Side-chain replacements in a minibinder modelled against ribonuclease VapC

The starting design is a 66-residue minibinder with three helices, modelled against the bacterial ribonuclease VapC and lying mainly along helices of the target. All structures here are computed, and each effect comes from comparing predicted interfaces, with nothing measured.

Target sequence: MIVLDTNVVSEFMQPDPDGRVHAWLDELRTQEVWTAAPVVAELSLGIALLPVGAKRRLLTENFARVLDGFRERILPFATPDAIEYGRIVAGRRAAGRPISIGDAQIAAIAVRADAVIATRNVRDFEGTGARVVNPWLPEEER

Starting binder sequence: MSDEERRRLRRKMFEELRKIMELAKDLPPEEQERILEEAQEVFERVMGEDQLLRFQLYVARNFRIR

Computed backbone of the complex, before any changes:
Amino acid sequence: MIVLDTNVVSEFMQPDPDGRVHAWLDELRTQEVWTAAPVVAELSLGIALLPVGAKRRLLTENFARVLDGFRERILPFATPDAIEYGRIVAGRRAAGRPISIGDAQIAAIAVRADAVIATRNVRDFEGTGARVVNPWLPEEER
Amino acid sequence: MSDEERRRLRRKMFEELRKIMELAKDLPPEEQERILEEAQEVFERVMGEDQLLRFQLYVARNFRIR
């Protein structure tokens, strides 16, 4: 099970001639590809903050397509995840490396699901207990 | 079907969709959306309903219909 972080999901909502993330995703079984409710929330907020215009319309349409494609493969943030979230945030604060609310929620979900987080920003998840891969790196460095 | 055969078939179906949408580019946006809906139904039949994510990601990346 792989959970796509916001920056990975965003890659599929806009045109991108660089195929590294797409080639990586193409190698995966579709049943392994998930995202999480905090990722959906971040994307929804980012679109809602855009001024009315062509970009907002495009991203609104593409967001709807991406959600339809995931179907039931969107992990919730439920009570057991909320408990794990507290442990993760406390651990990062104790290390002097505060973590964002969104990233801590994603990490909590992934740890509990025994899932790997796919993200461009591997450092954002250090010390959370989550396993992480960077799809922008060559296969041998992921 | 092997994973390699599945990926090959998926890529071929997307190549044909791209050609169809190029031919349809001058149709009204409503008609272009209808073509995509029909293509989605065909794609799900051929590839399986569990592959819908691949179709939606391809459309989002490659087509802009106003």

The binder's third helix makes most of the contacts. Its Leu53 and Leu57 cover a nonpolar patch formed by target Phe12, Val33, Val66 and Phe70, while its Asp50, Gln51, Arg54, Gln56 and Arg61 form hydrogen bonds nearby. The first helix forms salt bridges with target Asp26 and Arg29, and the second with target Arg65 and Arg71.

Every replacement is in the binder. Each variant is made from, and compared with, the best design so far, called the incumbent.

(1) Gln56Asn and Arg64Val. Gln56, in the third helix, rests against target Arg65 and Gly69 and hydrogen-bonds to target Asp68. Arg64, in the terminal loop, only grazes target Pro15 and Leu58. The variant's predicted affinity is lower than the incumbent's, and it is not kept. The model cannot place it reliably, so its contacts are unknown. Asparagine retains the amide but is one carbon shorter and may fall short of Asp68, although the loop replacement could also be responsible.

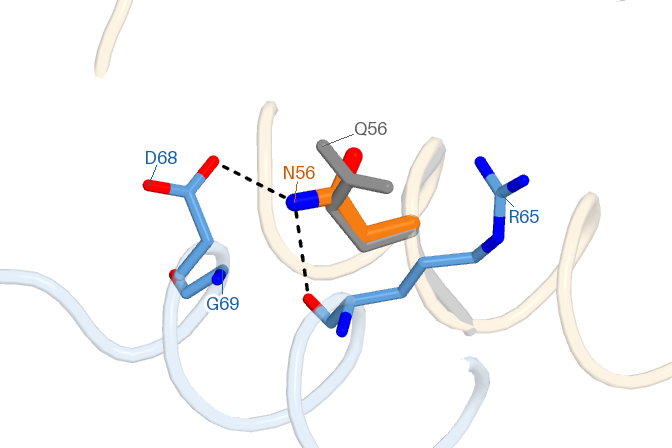
Gln56Asn near target Arg65, Asp68 and Gly69, with the old side chain in gray, the new one in orange and target residues in blue. Each close-up shows one of several predicted models, with close polar atoms joined by dashes; some don't hold up in repeat predictions, and the text doesn't count them.

(2) Asp3Ala and Arg10Asn. Both positions lie in the first helix. Asp3 forms a salt bridge with target Arg29, and Arg10 forms one with target Asp26 while also hydrogen-bonding to its backbone. The modelled interface is likely worse than the incumbent's, and the pair is dropped. No dependable binding arrangement emerges. Both new residues are short and neutral, so lost charge pairing is a plausible cause, but their contributions cannot be separated.

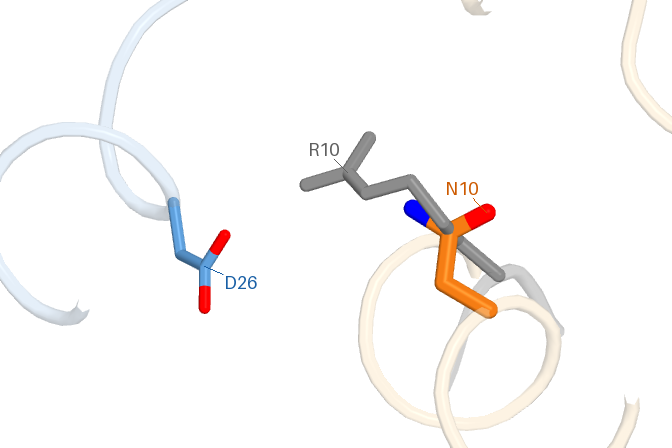
Arg10Asn beside target Asp26.

(3) Leu36Phe and Arg54His. Leu36, in the second helix, brushes target Arg65. Arg54, in the third, lies against target Leu25 and hydrogen-bonds to target Thr30 and the backbones of target Leu25 and Leu28. This variant is expected to bind less tightly than the incumbent and is set aside. Its position on the target is uncertain. Histidine may lack the reach for arginine's backbone bonds, or the bulkier phenylalanine may disturb the binder's own packing.

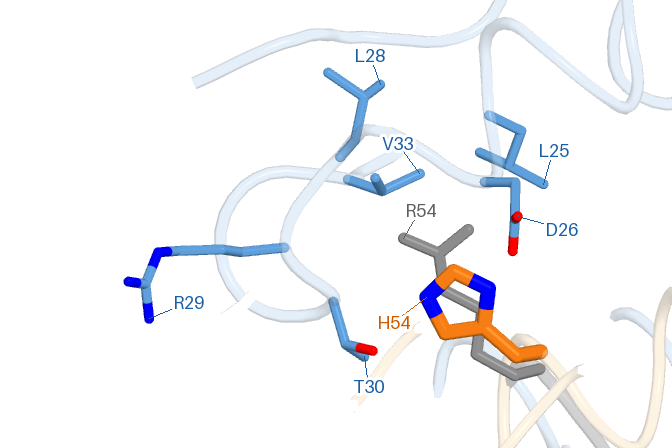
Arg54His with target Leu25, Leu28, Thr30 and their neighbours.

(4) Gln40Arg. Gln40, in the second helix, makes only marginal contact with target Asp68. Following the replacement, predicted binding is essentially unaltered, and the incumbent stays. Arg40 sits close to the like charge of target Arg71 and forms no salt bridge with Asp68, while binder Glu49 gains one with Arg71. The added repulsion and attraction may roughly cancel.

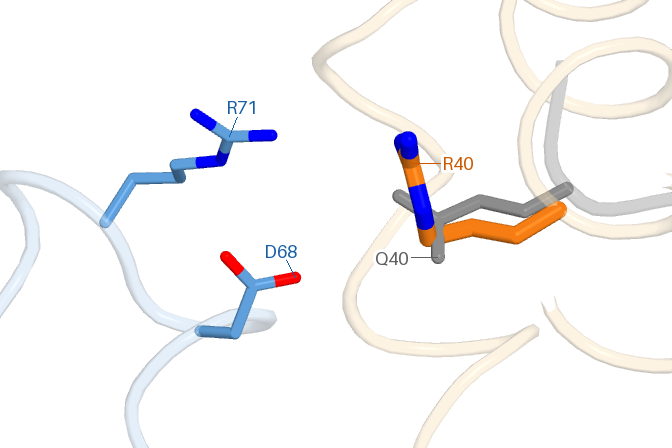
Gln40Arg with target Asp68 and Arg71.

(5) Gln51Leu and Leu53Lys. In the third helix, Gln51 touches and hydrogen-bonds to target Thr30, and Leu53 nestles against target Val33, Gly69 and Phe70. The pair weakens predicted affinity and is not carried forward. The model finds no trustworthy placement. Burying a lysine charge against nonpolar residues is probably costly, and leucine cannot make the hydrogen bond to Thr30, so either replacement could contribute.

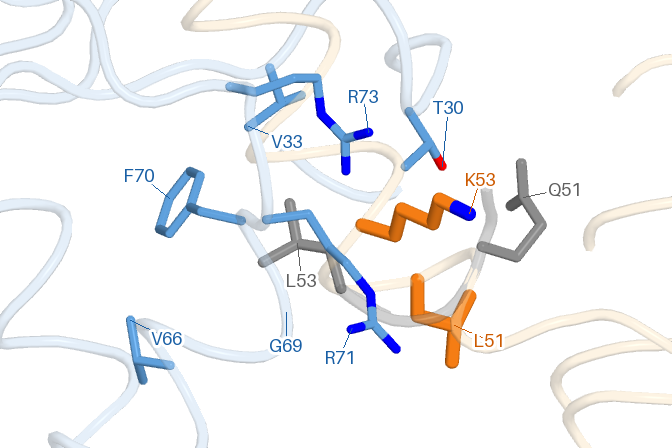
Leu53Lys and Gln51Leu laid onto the earlier design's pose, with target Thr30, Val33, Gly69 and Phe70.

(6) Gln40Lys and Glu44Gln. Gln40 is at the fringe of contact with target Asp68, and Glu44, one turn along the second helix, forms a salt bridge with target Arg71. According to the model, the pair likely enhances binding, and the variant becomes the incumbent. Lys40 forms a salt bridge with Asp68, while Gln44 keeps only slight contact with Arg71. The new charge pair may be worth more than the one surrendered, and arginine at position 40 does not form it in variant 4. Neither replacement is tested alone, however, so the gain belongs to both together.

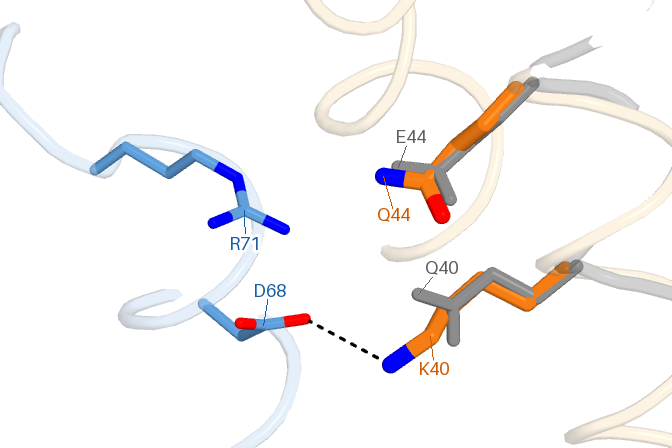
Gln40Lys and Glu44Gln with target Asp68 and Arg71.

(7) Glu38Ala. Glu38, in the second helix, has no persistent contact with the target. Predicted affinity is far lower than the incumbent's, so the glutamate stays. The variant has no well-defined position on the target, and the interface contacts do not explain the loss. Glu38 might support the binder's own fold or charge balance, but that is conjecture.

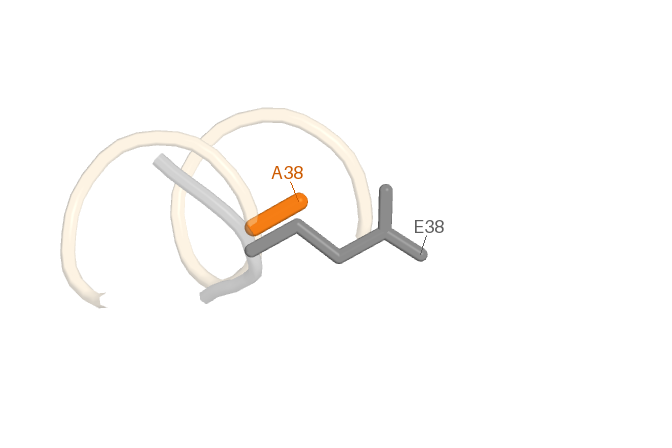
Glu38Ala, with no target residue close enough to be drawn.

(8) Glu33Val. Glu33, in the second helix, forms a salt bridge with target Arg65 but also lies near the like charge of target Glu61. The computed interface is likely worse than the incumbent's, and the replacement is discarded. Val33 of the binder makes no lasting contact with the target. The attraction to Arg65 appears to outweigh the repulsion from Glu61, and valine's weaker preference for helices may add to the cost.

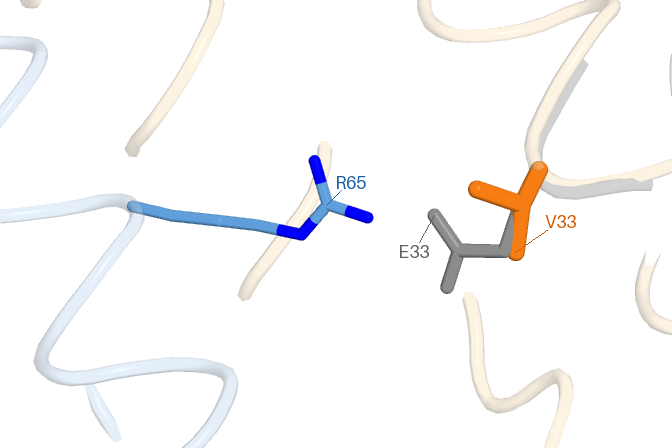
Glu33Val beside target Arg65.

(9) Leu52Val. Leu52, early in the third helix, leans on target Asp68 and Arg71. The variant is predicted to bind more tightly and takes over as the incumbent. Val52 touches only Arg71. Elsewhere, binder Asp50 gains a backbone hydrogen bond to target Arg73, binder Lys40 comes near the like charge of Arg71, and binder Asp3 loses contact with target Arg29. A smaller side chain may let the helix settle better against this charged edge, though the mixed changes leave the cause uncertain.

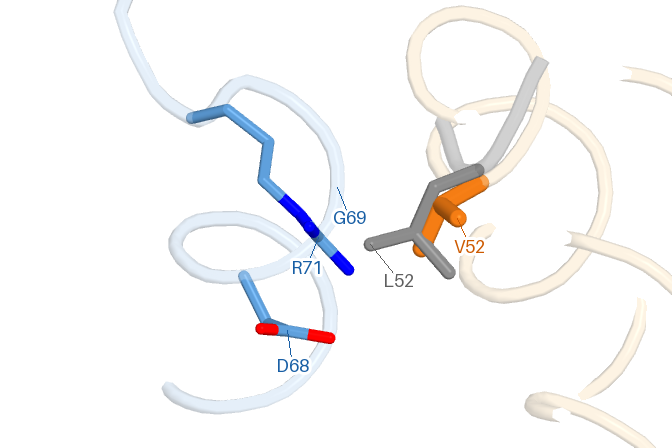
Leu52Val with target Asp68, Gly69 and Arg71.

(10) Arg54His and Arg61Tyr. Arg54 contacts target Leu25 and Thr30, with hydrogen bonds to Thr30 and the backbones of target Leu25 and Leu28. Arg61, farther along the third helix, lies against target Pro17 and His22 and hydrogen-bonds to the latter. Following these replacements, modelled binding is greatly reduced, and neither is kept. His54 retains the packing and the Thr30 bond but not the backbone bonds. Tyr61 keeps only Pro17, and binder Asp50 loses its bond to target Arg73. Weaker anchoring at both positions is a likely reason, with the share of each unresolved.

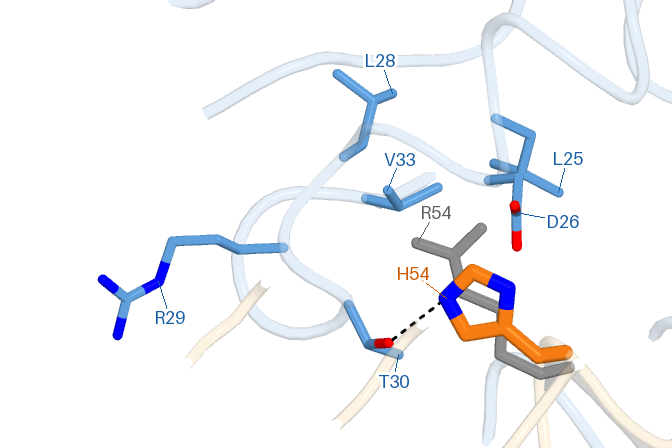
Arg54His among target Leu25, Leu28, Thr30 and adjacent residues.

(11) Ala60Tyr. Ala60, late in the third helix, sits against target Asn62. The replacement sharply weakens predicted affinity, and the incumbent is retained. The model cannot dock the variant with any certainty. Where a methyl group already reaches the target, a large, rigid ring probably has too little room and pushes the helix away.

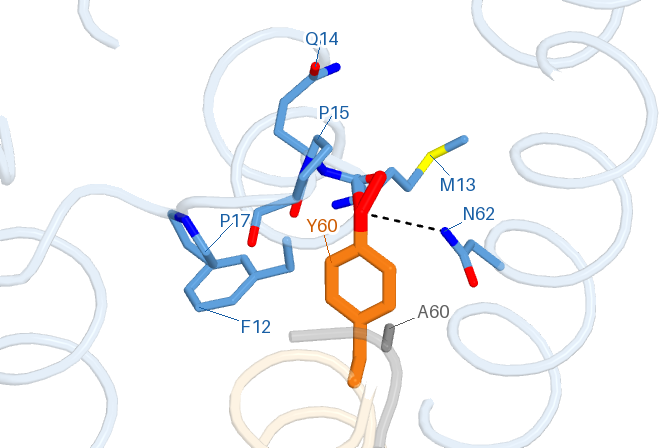
Ala60Tyr with target Phe12, Met13, Gln14, Pro15, Pro17 and Asn62.

(12) Gln56Thr. Gln56 lies along target Arg65 and Gly69 and hydrogen-bonds to target Asp68. The model suggests that this replacement greatly diminishes binding, so it is dropped. No reliable complex is obtained. Threonine is short and branches next to the backbone, so it probably misses Asp68 and suits the helix less well. Together with variant 1, this suggests that glutamine's length matters here.

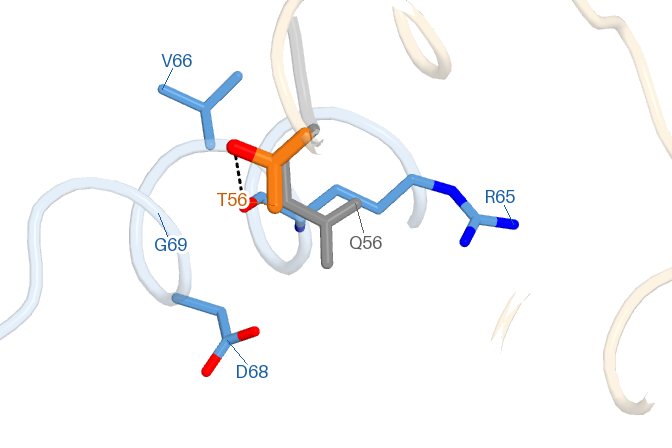
Gln56Thr with target Arg65, Val66, Asp68 and Gly69.

(13) Ala60Ile. Ala60 touches only target Asn62. The variant's predicted affinity is higher, and it becomes the incumbent. Ile60 contacts both Asn62 and target Arg65. Binder Val52 gains contact with target Gly69, Leu57 with target His22, and Asp3 with target Arg29. Binder Leu53 loses contact with target Thr30, Arg54 its hydrogen bond to that residue, and Asp50 its bond to target Arg73. Isoleucine seems to fill space that alanine leaves empty without the bulk of tyrosine, reseating the helix slightly.

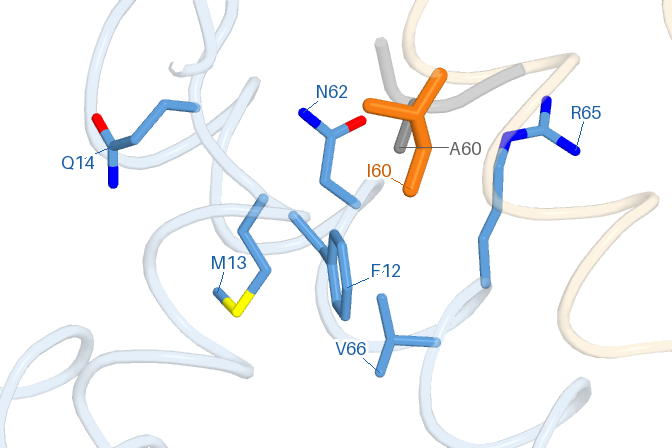
Ala60Ile with target Phe12, Met13, Asn62, Arg65 and Val66.

(14) Ile60Lys. Ile60 fits against target Asn62 and Arg65. The predicted interface is likely far worse than the incumbent's, and isoleucine stays. The variant's placement is too uncertain to yield contacts. Lysine would bring a positive charge beside Arg65 and near the target's nonpolar Phe12 and Val66. The residues tried at this position point to a preference for a medium-sized, nonpolar side chain.

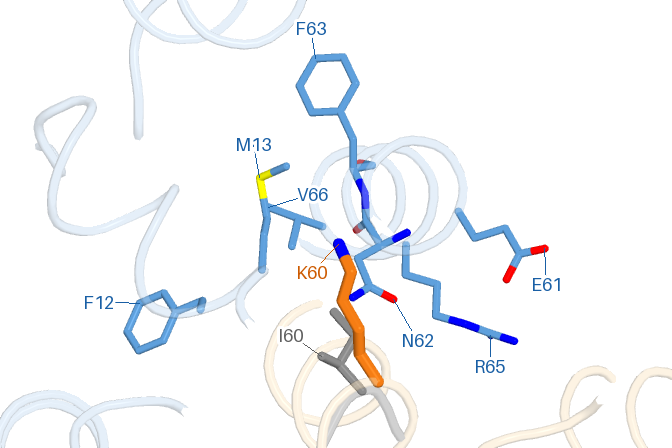
Ile60Lys laid onto the earlier design's pose, with target Phe12, Glu61, Asn62, Arg65 and Val66.

(15) Asp3Ser and Arg54Leu. In the incumbent, Asp3 touches target Arg29, and Arg54 rests on target Leu25 and hydrogen-bonds to the backbones of target Leu25 and Leu28. The variant is expected to bind more tightly and replaces the incumbent. Ser3 makes no regular contact, while Leu54 lies against both Leu25 and target Thr30. Binder Asp50 gains contact with Thr30 and recovers its backbone bond to target Arg73. Arginine's backbone bonds are thus dispensable in this setting. Leucine may compensate through nonpolar packing better than the polar histidine does, but every replacement at position 54 is paired with another, so this remains an inference.

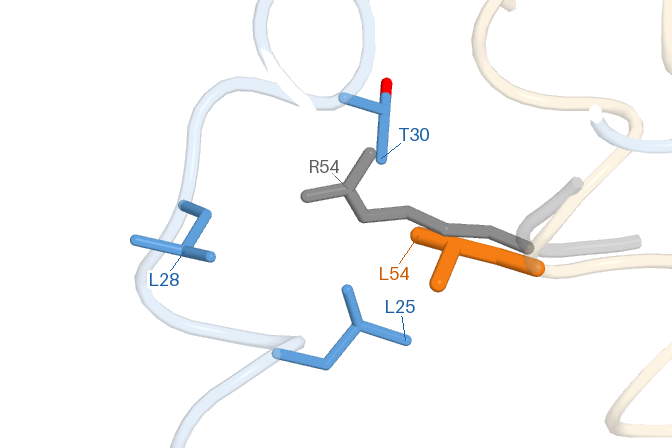
Arg54Leu with target Leu25, Leu28 and Thr30.

(16) Asp50Val and Arg66Thr. Asp50, at the start of the third helix, touches target Thr30 and Gln31 and hydrogen-bonds to Thr30, to the Gln31 backbone and, through its own backbone, to target Arg73. Arg66, the binder's terminal residue, forms a salt bridge with target Glu61. Following the replacements, predicted binding is reduced, and the incumbent stands. Val50 keeps the packing but none of the hydrogen bonds, and Thr66 has no stable contact. Binder Arg10 also loses its salt bridge with target Asp26, and binder Leu54 its contact with Thr30. These losses, mostly polar, probably account for the decline together.

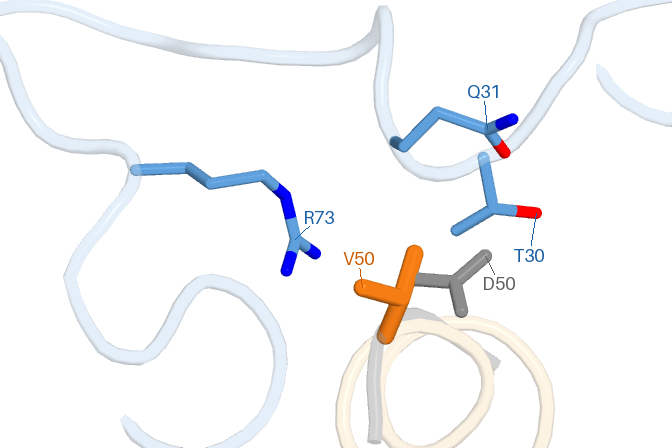
Asp50Val with target Thr30, Gln31 and Arg73.

(17) Leu36Glu and Asp50Glu. Leu36 lightly contacts target Arg65, and Asp50 hydrogen-bonds to target Thr30, Gln31 and Arg73. The pair strongly weakens predicted affinity and is not kept. Glu36 forms a salt bridge with Arg65 and binder Gln56 gains a hydrogen bond to it, but binder Glu33 loses its own bridge there. Glu50 still touches Thr30 and Gln31, with a backbone bond to Thr30, but lacks the bonds to Gln31 and Arg73. The new bridge apparently just displaces the old one, and the longer acid may fit its site poorly. Losing leucine could also loosen the binder's fold.

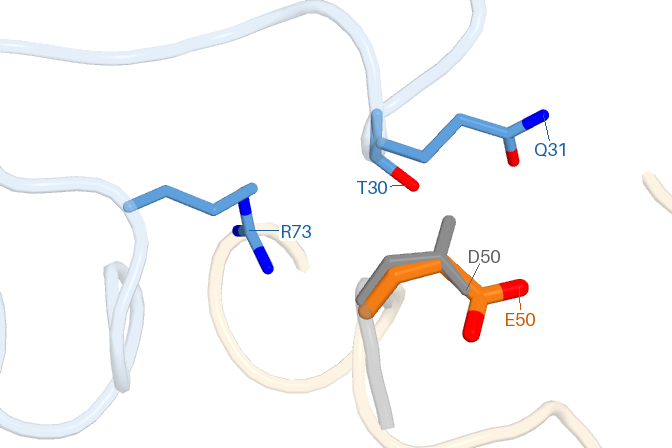
Asp50Glu with target Thr30, Gln31 and Arg73.

The best design overall is variant 15, which carries Asp3Ser, Gln40Lys, Glu44Gln, Leu52Val, Arg54Leu and Ala60Ile. It is predicted to bind far better than the starting design, and its interface is modelled with confidence.

Final binder sequence: MSSEERRRLRRKMFEELRKIMELAKDLPPEEQERILEEAKEVFQRVMGEDQVLLFQLYVIRNFRIR

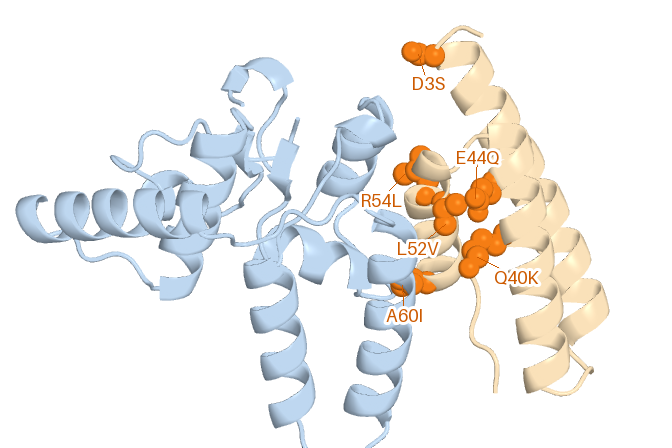
The whole final complex, with the target in pale blue, the binder in pale orange and the side chains that differ from the start as orange spheres.

For this target, the predictions favor an interface carried by the binder's third helix, with nonpolar side chains of moderate size at its centre. Leu53 covers target Val33, Gly69 and Phe70, Leu54 meets target Leu25 and Thr30, and Leu57, which no variant alters, meets target Phe12 and His22. Single replacements support the compact Val52 beside target Arg71 and Ile60 against target Asn62 and Arg65.

Around this centre, the predictions favor polar residues of suitable reach and charge. The clearest cases are binder Gln56 for target Asp68 and binder Glu33 for target Arg65. Paired replacements also support binder Asp50 and Gln51 at target Thr30, Arg61 at target His22, Arg10 at target Asp26, Arg66 at target Glu61, and Lys40 with Gln44 at target Asp68 and Arg71.

The predictions argue against tyrosine or lysine at binder position 60, a shorter side chain at 56, and replacing Glu38 with alanine, even though it makes no steady contact with the target. On evidence from paired replacements only, they also disfavor a charge at 53, histidine at 54, and an added acid at 36 that competes for target Arg65.